The target, a DUF982 domain-containing protein from Mesorhizobium: MHWFDRVSVREIATGQTRGVNSVEAAIEEMQTWPKVGPKLRAAYPVCYGVVAGEEGFTVEQARAAFVAAAKEAKVLRAE

The starting antibody Fv: VH: QVQLVQSGAEVKKPGASVKVSCKAFGYTSLFYQMHWVRQAPGQGLEWVGWIAMSKGSTRYAQKFQGRVTMTRDTSISTAYMELSRLRSDDTAVYYCARMNLPIMISLDSWGQGTMVTVSS VL: DIQMTQSPSSVSASVGDRVTIACQASQYIDEGLNWYQQRPGKAPQLLIYAADKLASGVPSRFSGSGSGTDFTLTINSLQPEDFATYYCQQSEYWPLTFGGGTKLEIK

The site combined two helical stretches, E24 to T32 and R41 to V51, with the loop P34 to V36 and strand residues E11 and R18. Target residues carry no prefix here, while H: and L: mark the heavy and light chains, each numbered sequentially. Initially, H:F31 lay against E24, I27 and E28, CDR-H3 covered Y44 and Y48, and CDR-L3 met the loop and R41.

All structures were computed, and each outcome came from comparing predicted interfaces, with nothing measured. Each step was made on the best design so far, called the template.

Carrying E to D at position L:31 and E to Y at position L:92, the binder formed a stronger predicted interaction than the starting design. L:92 traded its salt bridge with R41 for packing on K35, V36 and G37 and a backbone hydrogen bond with V36. R41 paired instead with L:D30 and with L:D31, whose predecessor had made no lasting contact. CDR-L1 apparently took over the charge pairing while tyrosine covered the loop. This became the template.

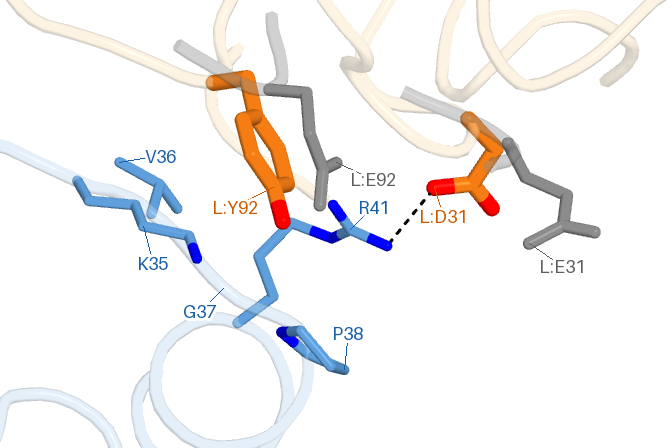
E to Y at L:92 and E to D at L:31, with old side chains gray, new ones orange, and target residues K35 to P38 and R41 blue. The close-ups each come from a single predicted structure, whose polar contacts are dashed; the discussion ignores those that don't recur across predictions.

It seemed that M to E at position H:104, D to W at position L:30 and Y to M at position L:92 were very unfavorable to predicted binding. H:M104 had packed against R41, L:D30 had paired with its charge, and L:Y92 had covered the loop. No reliable pose emerged, so disruption around R41 was only a plausible cause.

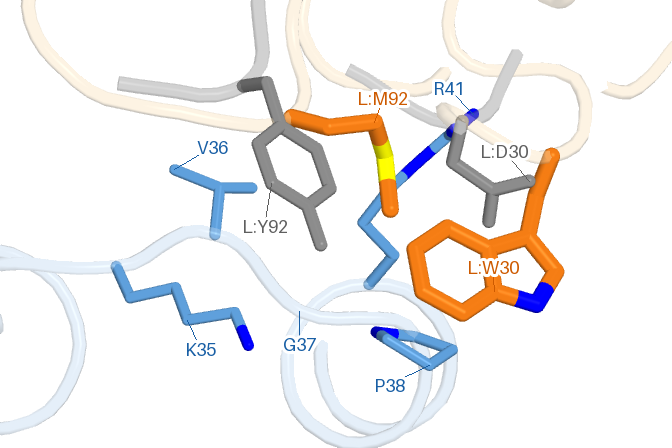
Y to M at L:92 and D to W at L:30, near K35, V36 and R41.

With L to Q at position H:101 and I to D at position H:105, the binder was predicted to hold the target far less firmly. The leucine had contacted Y44 and Y48, and the isoleucine V36 and Y44. The variant could not be placed with confidence, but polar groups probably suited this largely hydrophobic patch poorly.

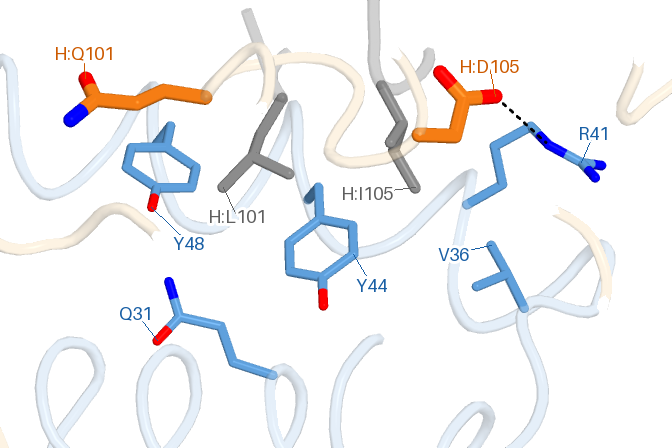
L to Q at H:101 and I to D at H:105, near V36, Y44 and Y48.

With W to N at position H:50 and M to Q at position H:104 in place, predicted binding fell. The tryptophan had rested on Q31 and the methionine on R41, and neither amide kept a stable contact. Lost packing was the likely cost, and the template stayed unchanged.

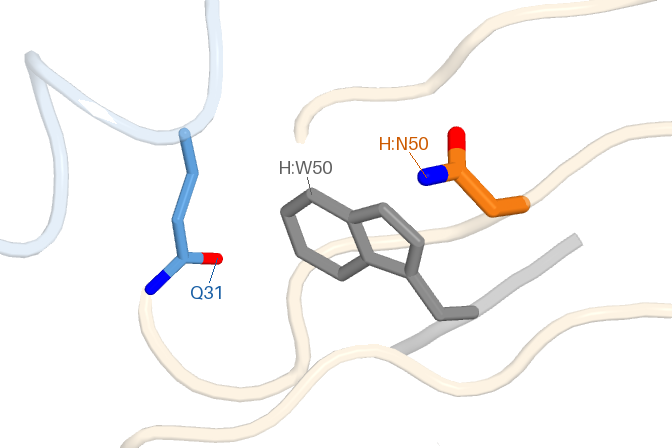
W to N at H:50, beside Q31.

The computed effect of K to R at position H:55 and I to L at position L:29 was a reduction in binding. Arginine packed against E28 as lysine had, while L:29 lost a marginal contact with R41. Elsewhere, H:Q33 lost its hydrogen bond to Q31 and L:Y92 its packing on V36, suggesting that even these conservative replacements shifted the fit.

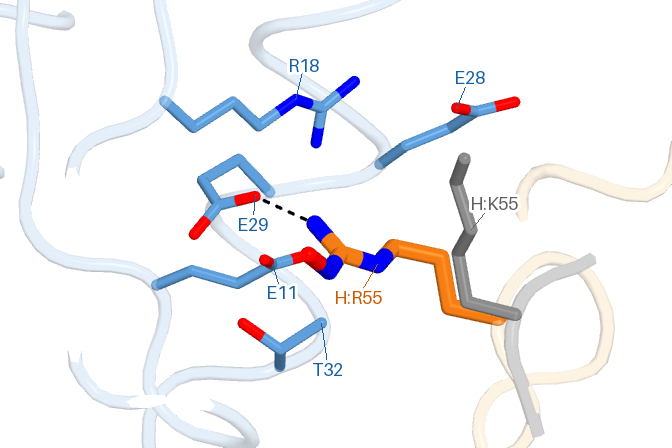
K to R at H:55, near E11, R18 and E28, with the old binder laid onto the new pose.

Carrying F to L at position H:31, the binder formed a stronger modelled interaction than the template. Phenylalanine had touched E24, Y48 and V51. Leucine touched E24, I27 and Y48, and its backbone hydrogen-bonded to Q31 and Y48, perhaps because the smaller side chain let CDR-H1 settle closer. H:W50 gained packing on T32, H:K55 paired with E11, and the H:Q33 hydrogen bond moved to the backbone of Q31, although H:R59 and L:W94 lost hydrogen bonds. The replacement was kept.

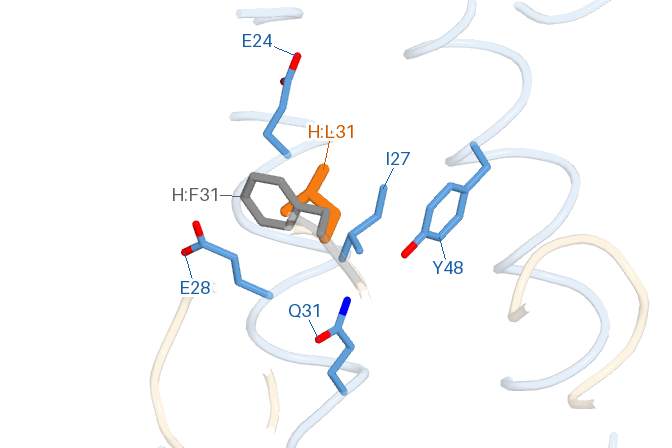
F to L at H:31, near E24, I27, Q31 and Y48, with the old binder laid onto the new pose.

In the next step, L to F at position H:31, S to Y at position H:54 and Y to E at position L:92 appeared highly unfavorable to predicted binding. In this template H:S54 only grazed E28, and L:Y92 leaned on R41. Undoing the leucine probably contributed, but there was no trustworthy pose to inspect.

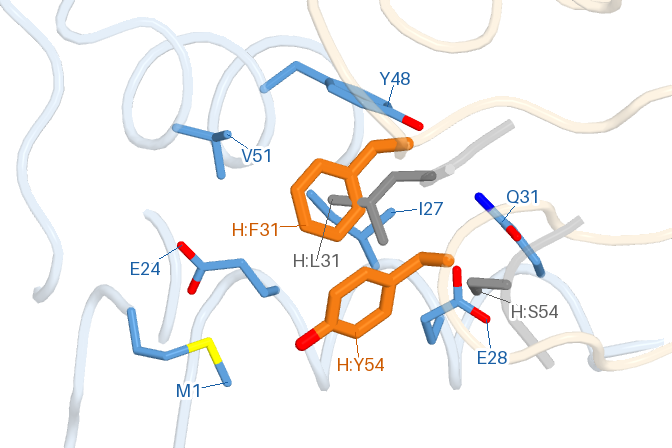
L to F at H:31 and S to Y at H:54, near E24, E28 and Y48.

With L to N at position H:31 and Y to L at position L:92, the modelled binder held the target much less firmly. Asparagine kept the backbone bond to Y48 but lost the one to Q31, along with the packing on E24, I27 and Y48. L:L92 merely brushed V36, G37 and R41, where tyrosine had packed against R41. Either loss could have mattered.

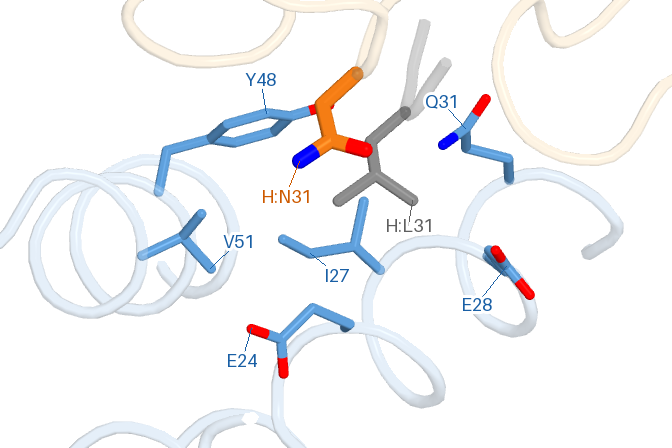
L to N at H:31, near E24, I27, Q31 and Y48.

With L to H at position H:101, P to L at position H:102 and W to E at position L:94 in place, predicted binding rose sharply. Histidine kept the contacts with Q31, Y44 and Y48, while H:L102 reached P45 as well as Y48. L:E94 still lay on P34, and a backbone bond with it replaced tryptophan's hydrogen bond to the W33 backbone. H:L31 exchanged packing on Y48 for E28 and V51, and H:R59 left P34 and regained its bond to the T32 backbone. Broader coverage of the helices may have helped, though no replacement was isolated. All three entered the template.

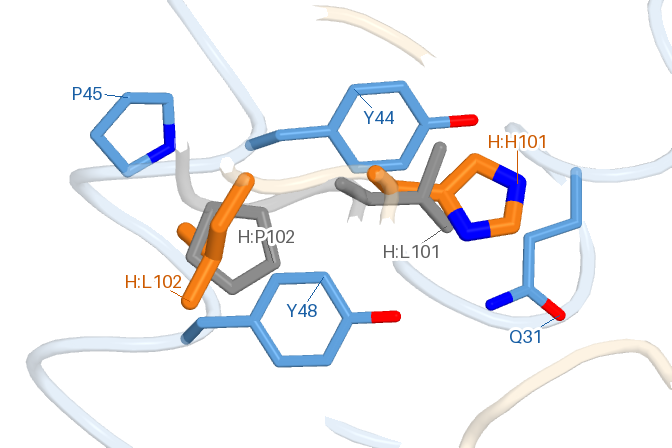
L to H at H:101 and P to L at H:102, near Q31, Y44, P45 and Y48.

The predicted effect of A to S at position H:52 was roughly neutral. Neither side chain made a persistent contact from this CDR-H2 position, so the hydroxyl presumably had little to offer. The template kept alanine.

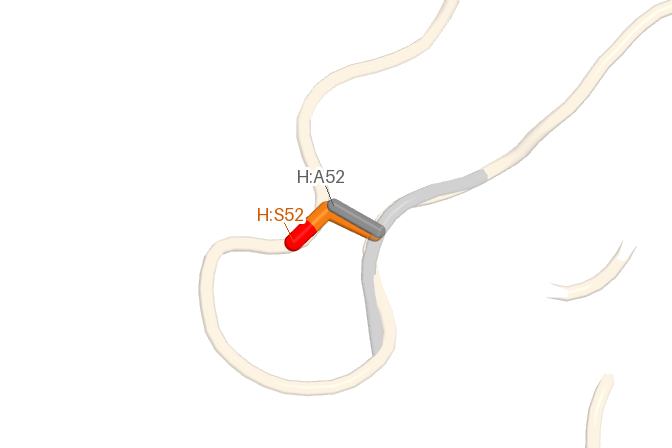
A to S at H:52, with no target residue close enough to draw.

Carrying Y to N at position H:32, R to Q at position H:59 and S to R at position L:91, the binder formed a weaker predicted interaction than the template. H:32 remained peripheral, and H:59 lost its bond to the T32 backbone. L:91, which had skimmed V36, now put a positive charge near R41, where repulsion was likely.

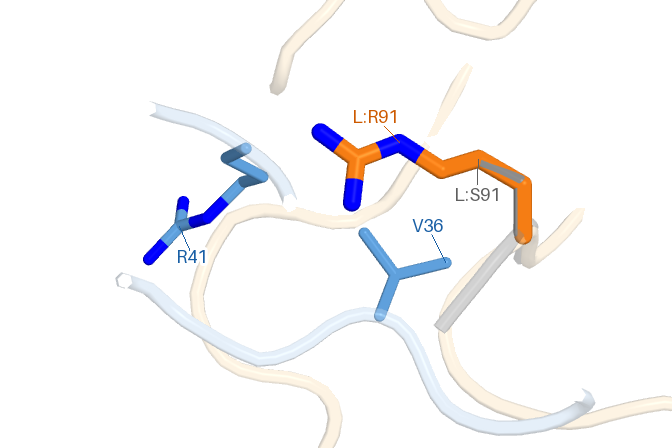
S to R at L:91, near V36 and R41.

It seemed that S to R at position H:54, R to F at position H:59 and D to E at position L:30 were unfavorable to modelled binding. H:54 swapped a hydrogen bond to E28 for a salt bridge and packed against M1 and E28. L:30 stayed paired with R41, and H:H101 gained a hydrogen bond to Q31. H:59 again lost its bond to T32, but the contacts did not clearly explain the decline.

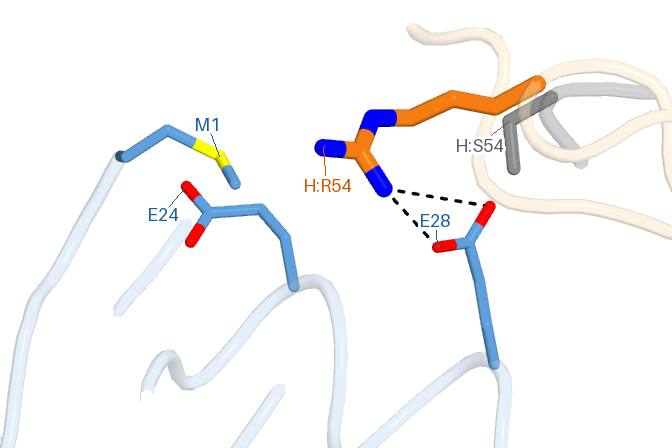
S to R at H:54, near M1, E24 and E28.

With Y to E at position L:92 and E to Q at position L:94, the binder was predicted to hold the target less firmly. Both positions kept their backbone bonds, L:E92 formed salt bridges with K35 and R41, and L:Q94 added hydrogen bonds to the backbones of Q31 and W33. However, tyrosine's packing on K35 and V36 vanished, as did that of L:Y93 on P34. Polar contacts must compete with water, and these may not have repaid the lost packing.

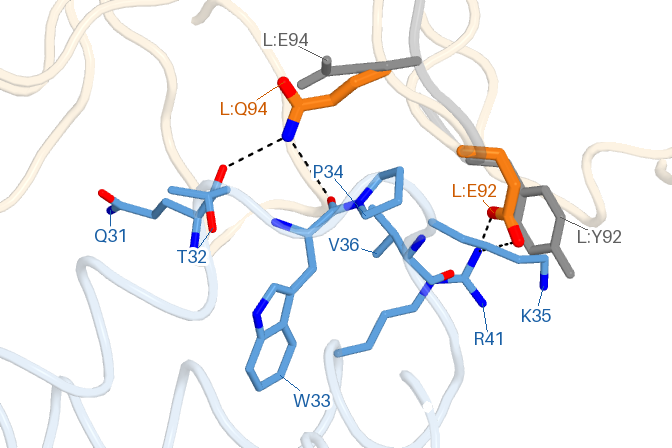
Y to E at L:92 and E to Q at L:94, near Q31 to V36 and R41.

With L to V at position H:31, H to L at position H:101 and D to E at position L:30 in place, computed binding fell steeply. Valine retained I27 and the backbone bond to Y48 but lost E24, E28, V51 and the bond to Q31. H:L101 touched the same residues as histidine, and L:E30 kept its salt bridge while adding P38. Valine's shorter reach was thus the most visible suspect, though not a proven one.

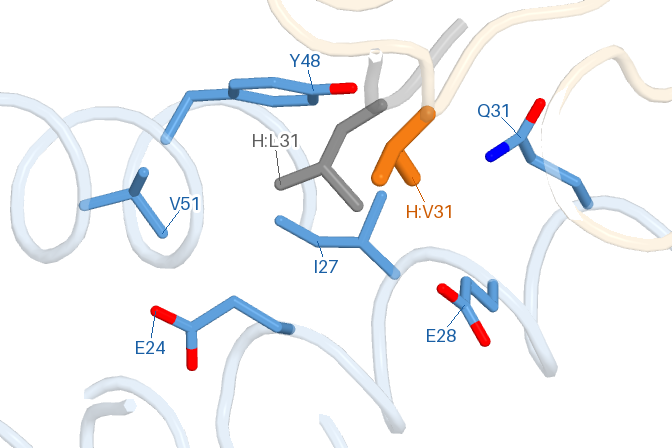
L to V at H:31, near E24, I27, E28, Q31 and V51.

The predicted effect of L to V at position H:31, H to W at position H:101 and G to E at position L:32 was a large reduction in binding. No dependable pose was found. Besides shortening H:31, this step added bulk where histidine met Q31, Y44 and Y48 and where glycine just reached R41, so crowding was possible.

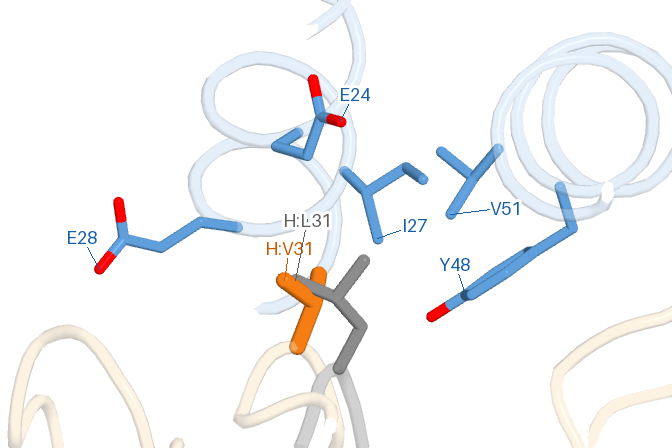
L to V at H:31, near E24, I27, Y48 and V51.

Carrying L to Q at position H:31, the binder formed a weaker computed interaction than the template. Glutamine preserved the backbone bonds and hydrogen-bonded to E28, but lost leucine's packing on E24, I27, E28 and V51. H:H101 gained a hydrogen bond to Q31 while losing contact with Y48. Nonpolar packing appeared to be worth more here than added hydrogen bonds.

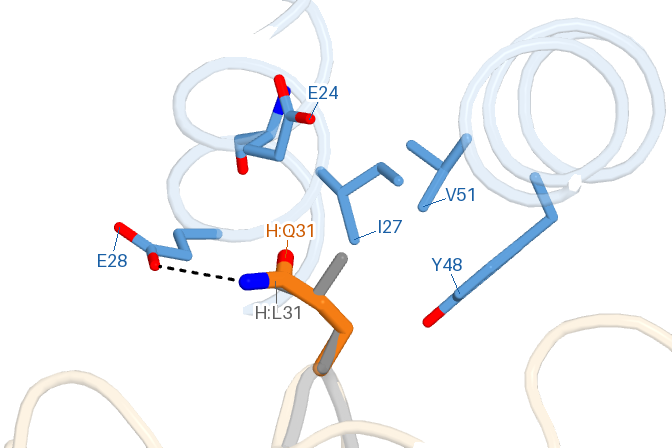
L to Q at H:31, near E24, I27, E28, Y48 and V51.

The best design, predicted to bind far better than the start, came from the ninth step: VH: QVQLVQSGAEVKKPGASVKVSCKAFGYTSLLYQMHWVRQAPGQGLEWVGWIAMSKGSTRYAQKFQGRVTMTRDTSISTAYMELSRLRSDDTAVYYCARMNHLIMISLDSWGQGTMVTVSS VL: DIQMTQSPSSVSASVGDRVTIACQASQYIDDGLNWYQQRPGKAPQLLIYAADKLASGVPSRFSGSGSGTDFTLTINSLQPEDFATYYCQQSYYEPLTFGGGTKLEIK

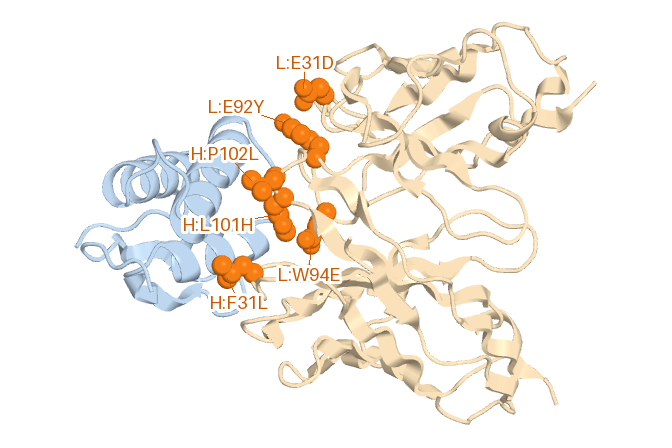
The final complex, with the target pale blue, the binder pale orange and side chains that differ from the start as orange spheres.

Overall, the predictions favored packing across the helices and loop, with acidic partners for R41. The clearest preference was for a medium-sized aliphatic side chain at H:31, where leucine beat phenylalanine and glutamine in single replacements. The remaining preferences came from grouped replacements and were less certain: histidine at H:101 and hydrophobic H:L102 and H:I105 over Y44, P45 and Y48, aspartates at L:30 and L:31 with H:M104 around R41, and aromatic L:Y92 with L:E94 along the loop. At T32, H:W50 supplied packing and H:R59 a hydrogen bond. The predictions argued against short or polar side chains at H:31, acids at H:104 or H:105, a positive charge beside R41, and giving up packing for extra polar contacts.